# Editing a minibinder against a YlbF family regulator

The target was a bacterial regulator of the YlbF family, possibly represented here by a single domain. Its binding site was largely helical, with hydrophobic side chains lying among charged and polar ones. The binder was a three-helix protein of 71 residues.

Target sequence: MYEKDDILAEAERLSERIKSLDTVKEYLKVESQIHHNENLEQRMKELKKNQKQSVNLQNYGKTHALQASEEKIQDIEEDINILPIVEEFRESQAEANDLLQMMIHTMSDRLNKHQE

Starting binder: EEDEEDEDIEEIEEEIEIIVEALYERKEDPDIPYIIAEVFYKIADIVSDKWFYNDVFEKIFKRFKEFLESN

Predicted structure:
């Protein structure tokens, strides 16, 4: 018989098994590498600064300056997207996400079948 | 040591079935919706966006999180 705490312990074990999959391990590896990329960190700081500025400019109704800030944000986003580590991250994340979505769909489908 | 990911996935699906059966046996328990949410959350936490970077990566992670919450 499964108590509530036993169900949660089993979910924790399931989480650990999923982390052991090659697809998920690759995602976790790239995720760790992206945290130590100084070029990306610098560009993310610049992006955040400009996004905050755009919110302020919008709040004060400065339409001309807002458009210039939004264009700069778009330029920074393009610079981030071309970084090799960002491309690796997006690819590995997409593969891991597809796998996780499959598992979540499986669990949801099985729960729905028991409704009968 | 070789990981056959298809075999590992099959073992994971069996574990999912064990969890589903346990949840179904208790479906009248008012705590079950919260337990279900926590089970999904432990899986979703693997691809969490608790990074120092902002909107670009946060938007990608947000779409994944929204999918999980809609199921």
């Amino acid at each position: 018989m499964y108590e509530k705490d036993d169900i949660l312990a089993e979910a924790e074990r399931l989480s650990e098994r999923i982390k052991s999959l090659d697809t998920v391990k690759e995602y976790l590896k790239v995720e760790s590498q992206i945290h130590h990329n100084e070029n990306l960190e610098q560009r993310m700081k610049e992006l955040k600064k400009n996004q905050k500025q755009s919110v302020n400019l919008q709040n004060y109704g400065k339409t001309h300056a807002l458009q210039a800030s939004e264009e700069k944000i778009q330029d920074i986003e393009e610079d981030i997207n071309i970084l090799p580590i960002v491309e690796e991250f997006r690819e590995s994340q997409a593969e891991a996400n597809d796998l996780l979505q499959m598992m979540i769909h499986t669990m949801s489908d099985r729960l729905n079948k028991h409704q009968e | 040591e070789e990981d056959e990911e298809d075999e590992d996935i099959e073992e994971i699906e069996e574990e999912i079935e064990i969890i589903v059966e346990a949840l179904y046996e208790r479906k009248e328990d008012p705590d079950i919706p919260y337990i279900i949410a926590e089970v999904f959350y432990k899986i979703a936490d693997i691809v969490s966006d608790k990074w120092f970077y902002n909107d670009v990566f946060e938007k990608i992670f947000k779409r994944f999180k929204e999918f999980l919450e809609s199921n």

All structures and effects on binding were computed, and none was measured by experiment. Each variant was built from the best design so far, called the incumbent, and compared with it.

## F52E and F61Y

With F52E and F61Y, predicted binding was essentially unaffected. The binder's loop residue F52 had rested against target H35 and E41, and its F61 against target F89. Neither replacement held a lasting contact, but binder W51 now reached target L40 and M44, which may have compensated. The starting design remained the incumbent.

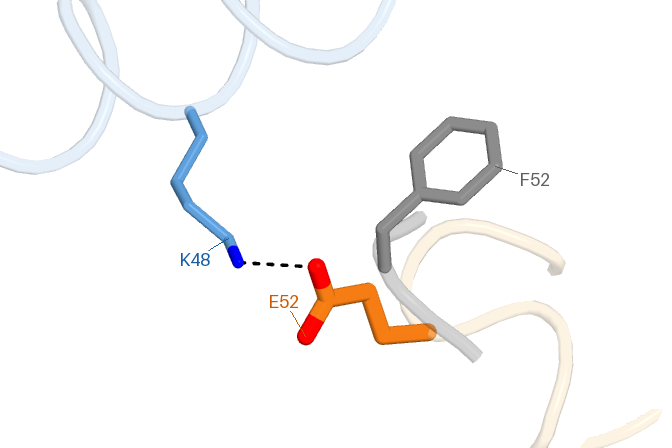
Binder edit F52E near target K48, with the old binder overlaid on the new pose; in close-ups the old side chain is gray, the new one orange and target residues blue. Throughout, dashed lines are the polar contacts of just the one model drawn; the description keeps to bonds found in a majority of the models.

## W51F

The modelled affinity of the W51F variant came out ahead of the incumbent's. The loop tryptophan had hydrogen-bonded to target E31 and touched I34. Phenylalanine, which cannot donate that bond, lay against target H35 and M44 in a shifted pose. Binder D49 and the S48 backbone gained hydrogen bonds to target H35 and Y27, respectively, so the smaller ring may have let the whole loop settle better. W51F was carried forward.

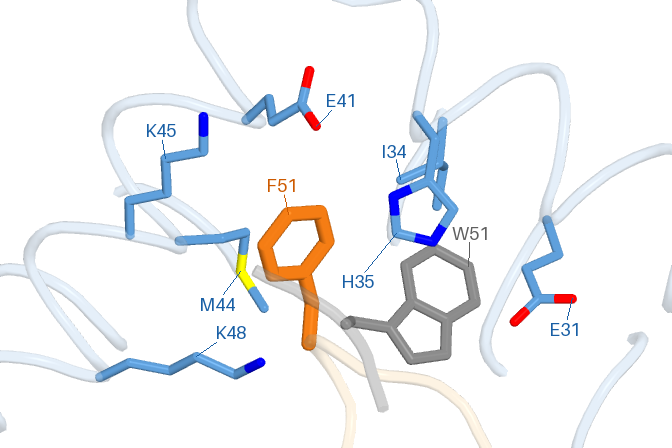
Binder edit W51F with target E31, I34, H35, E41 and M44.

## I16F

I16F greatly weakened predicted binding. Both side chains at this first-helix position touched target L14 and M107, but farther along the helix, binder V20, L23 and Y24 lost their respective contacts with target R110, L111 and H114. The bulkier ring probably levered the helix away. The edit was discarded.

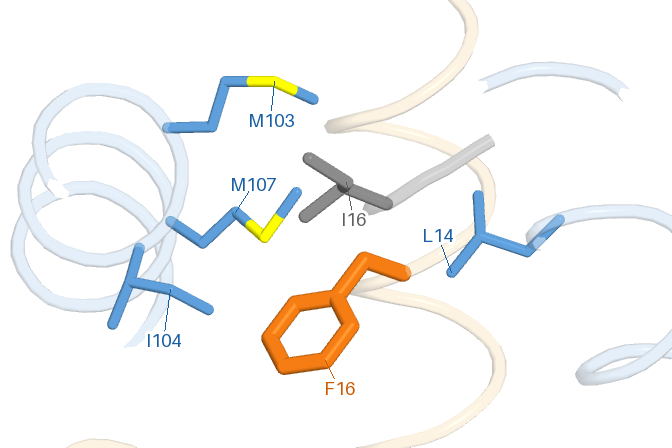
Binder edit I16F with target L14, M103, I104 and M107.

## L23E and S48E

Predicted affinity for the L23E and S48E variant went down sharply, and no reliable bound arrangement emerged. Binder L23 had nestled against target I7 and L111, while the S48 backbone had hydrogen-bonded to target Y27. Placing a carboxylate between hydrophobic residues was a plausible cause, although the two edits were not separated. Neither was kept.

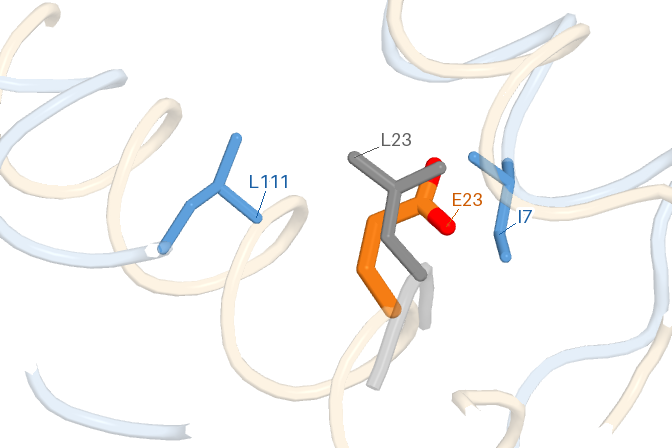
Binder edit L23E with target I7 and L111.

## I12A

The binder with I12A was expected to bind about as avidly as the incumbent. In the first helix, isoleucine had touched target L14, R17, I18, L21 and M103, whereas alanine reached only M103. The contacts did not explain why so much could be lost at so little cost. The incumbent stood.

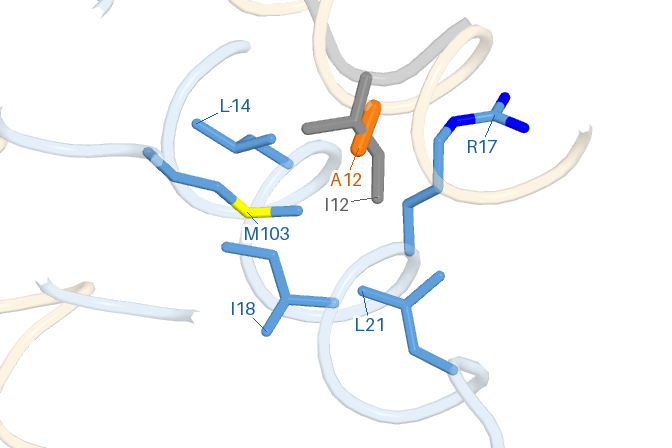
Binder edit I12A with target L14, R17, I18, L21 and M103.

## E15I, D49S and I60Q

With E15I, D49S and I60Q together, computed binding improved. Binder E15 had sat near the like-charged target E10. Isoleucine removed that charge and lay along target E10, R13, L14 and R17, whose charged members also offer hydrocarbon stems. In the loop, D49S removed a similar repulsion with target E31, giving up the hydrogen bond to H35 but still touching F89. In the third helix, I60Q exchanged target I104 for the polar Q101.

Relief of charge repulsion was a reasonable explanation, though no edit could be credited alone. All three were carried forward.

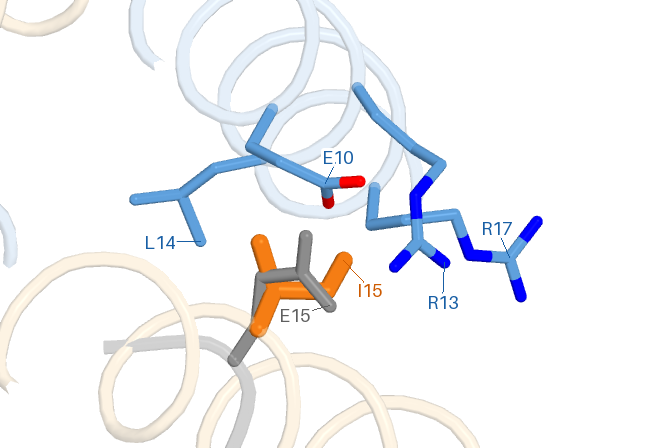
Binder edit E15I with target E10, R13, L14 and R17.

## A22F

The predicted affinity of the A22F variant fell behind the incumbent's. Alanine had fitted against target Y2 and I7, and the ring added E3 and K4. However, binder I19, a helical turn away, lost target A11, L14 and M107. Bulk at the edge apparently disturbed more central packing, and alanine was retained.

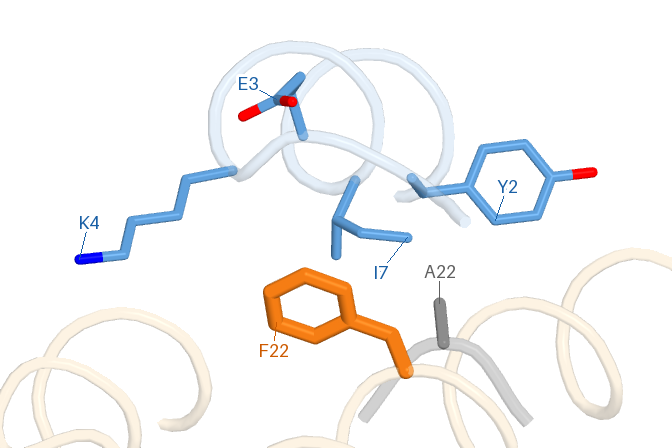
Binder edit A22F with target Y2, E3, K4 and I7.

## F40K

F40K left modelled binding much as it was. The second-helix phenylalanine had covered target I104 and M107. Lysine kept I104 and hydrogen-bonded to target S108, while binder V39 picked up M107. The ring thus seemed dispensable, but the incumbent was unchanged.

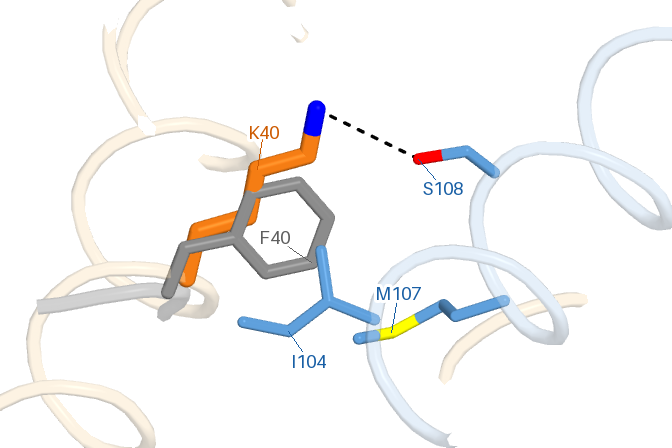
Binder edit F40K with target I104, M107 and S108.

## R26M, V39W and I43F

Predicted affinity for the variant carrying R26M, V39W and I43F dropped steeply. Methionine replaced a hydrogen bond to the backbone of target Y2 with packing along Y2, E3, K4 and I7. In the second helix, W39 added target M107 to A11, and F43 traded target I104 for M107. Meanwhile binder I19 lost target A11 and M107, and binder I46 lost target S15. The two large rings may have crowded their neighbors out. None of the edits was kept.

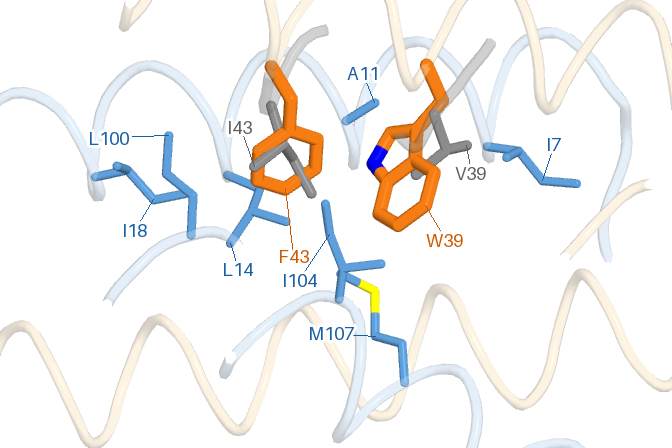
Binder edits I43F and V39W with target I7, A11, L14, I18, L100, I104 and M107.

## Y24E

The Y24E binder was predicted to hold the target about as well as the incumbent did. Tyrosine had leaned on target H114, while glutamate only grazed R110, L111 and H114. This peripheral ring appeared to contribute little, and the incumbent stayed.

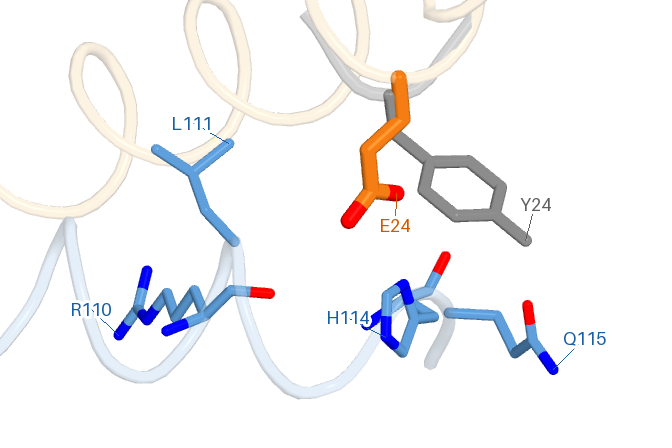
Binder edit Y24E with target R110, L111, H114 and Q115.

## E21V and F51Y

For E21V and F51Y, computed binding was about the same. Valine gave up binder E21's hydrogen bond and packing with target H114, while tyrosine preserved the loop's contacts with target I34, H35 and M44. Barring offsetting effects, neither that bond nor the added hydroxyl mattered much. The edits were not adopted.

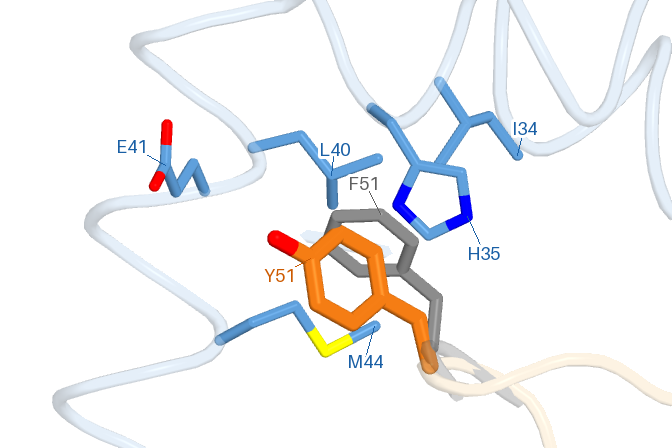
Binder edit F51Y with target I34, H35, L40, E41 and M44.

## I12A, E38A and F57L

The expected affinity of the I12A, E38A and F57L variant came out below the incumbent's. A12 again reached only target M103, A38 nearly lost target L8, and L57 lacked even the phenylalanine's faint contact with target N97. Binder E11 also lost its salt bridge to target R13. I12A alone had been tolerated in an earlier incumbent, so the cost may have come from the other edits or from accumulated trimming. The variant was set aside.

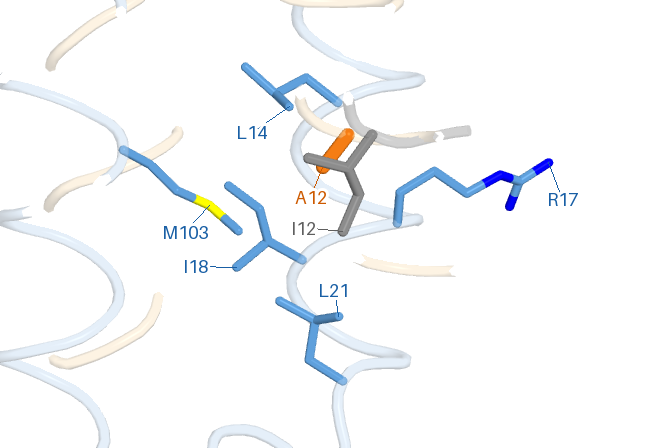
Binder edit I12A with target L14, R17, I18, L21 and M103.

## R26P, I35M and F51K

Together, R26P, I35M and F51K weakened predicted binding severely. Proline lost the hydrogen bond to the backbone of target Y2 and may have strained the first helix. Methionine kept isoleucine's contacts with target K4 and I7. Lysine abandoned target I34, H35 and M44, a largely nonpolar patch that seemed ill suited to a charge. The loss could not be assigned to one edit, and all were discarded.

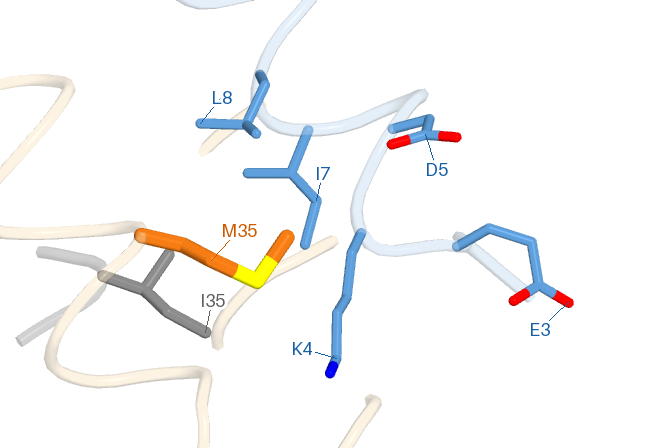
Binder edit I35M with target E3, K4, D5, I7 and L8.

## I36V

Predicted affinity for the I36V variant stayed about level. This second-helix isoleucine had merely brushed target L111, so the shorter valine, which made no persistent contact, had little to lose. The incumbent remained.

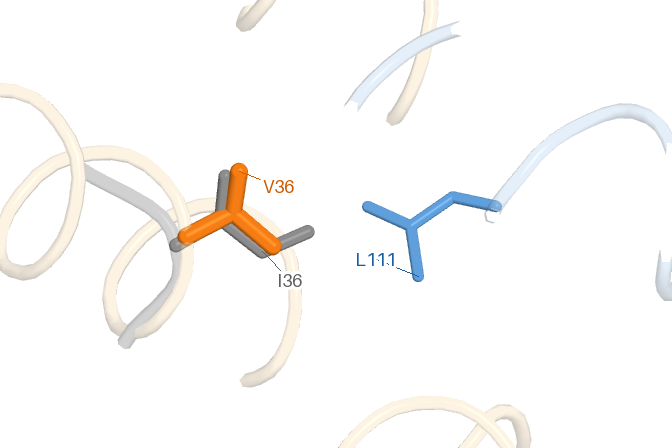
Binder edit I36V with target L111.

## E5S, I16F and I46V

The binder with E5S, I16F and I46V was expected to bind less avidly than the incumbent. Serine lost glutamate's contacts with target L21 and D22, although binder E4 took them over. F16 still touched target L14 and M107, and V46 kept target S15, I18 and K19 but fell short of L100. I16F was the leading suspect, given its earlier effect alone. None was carried forward.

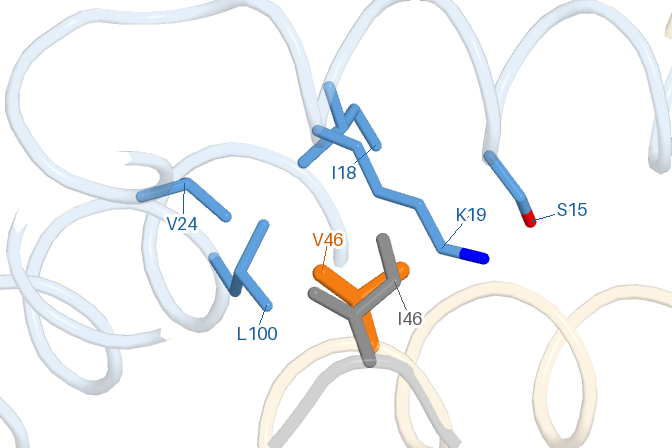
Binder edit I46V with target S15, I18, K19, V24 and L100.

## F40D and F61Y

With F40D and F61Y, modelled binding improved. Aspartate kept target I104 but released M107, which binder V39 and I43 now touched, and binder S49 gained a hydrogen bond to target E31. Neither residue at binder position 61 engaged the target consistently. Repacking may have helped, but F40K had produced similar changes without benefit, so the contacts did not fully explain the gain. Both edits were carried forward.

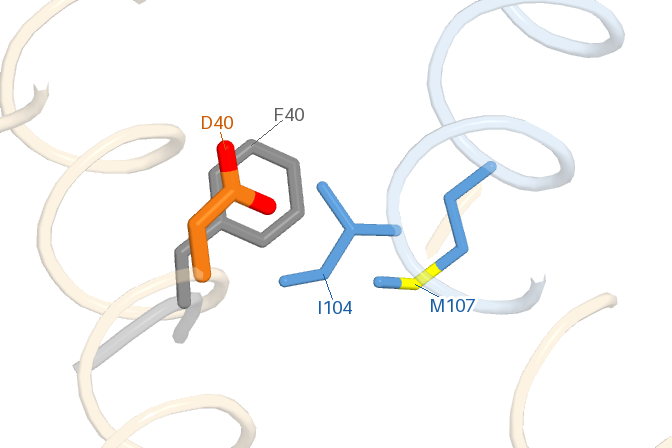
Binder edit F40D with target I104 and M107.

## A44T and F51V

The computed affinity of the A44T and F51V variant came out roughly even with the incumbent's. Like alanine, threonine at this second-helix position only skimmed target L100 and I104, and it also grazed Q101. Valine retained target I34, H35 and M44 while losing L40 and E41, suggesting that the loop did not need an aromatic ring here. The incumbent was retained.

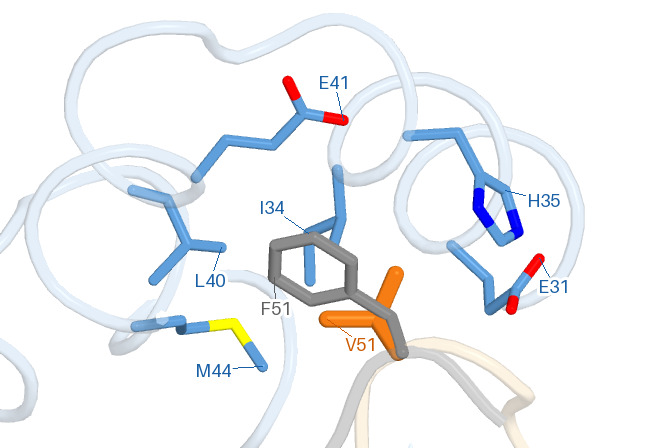
Binder edit F51V with target E31, I34, H35, L40, E41 and M44.

## The resulting design

The best design carried E15I, F40D, D49S, W51F, I60Q and F61Y. Its predicted binding was far better than that of the start, and its interface was modelled with confidence.

Final binder: EEDEEDEDIEEIEEIIEIIVEALYERKEDPDIPYIIAEVDYKIADIVSSKFFYNDVFEKQYKRFKEFLESN

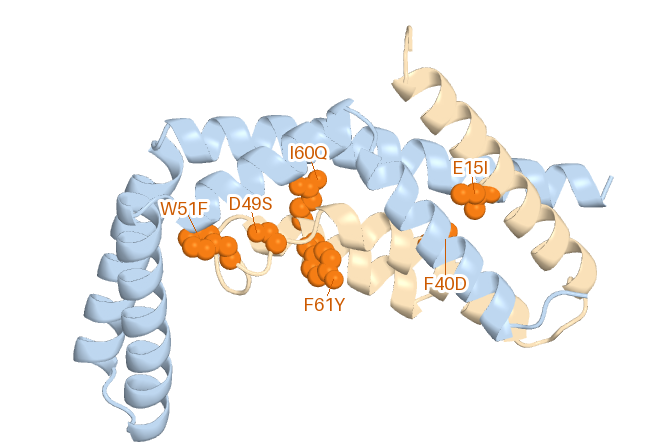
The final complex, with the target pale blue, the binder pale orange and side chains that differ from the start as orange spheres.

## What this target wants from a binder

The predictions favored a closely fitted aliphatic face. Binder I16, I19, V20 and L23 in the first helix, with V39, I43, I46 and V47 in the second, covered the target surface formed by I7, A11, L14, I18, L100, M107 and L111. Not all were tested individually, but variants with larger rings at binder positions 16, 22, or 39 and 43 together fared worse.

In the binder's loop, the predictions favored phenylalanine over tryptophan at position 51, facing target I34, H35 and M44, with tyrosine and valine tolerated in paired edits. They also favored the combination that put uncharged residues at binder positions 15 and 49, near target E10 and E31. Binder position 40 accepted either charge, and positions 12, 24 and 36 tolerated smaller side chains.

The changes to avoid were added bulk in the packed face and, less certainly because they came with other edits, charge at binder positions 23, 48 or 51 and proline at 26.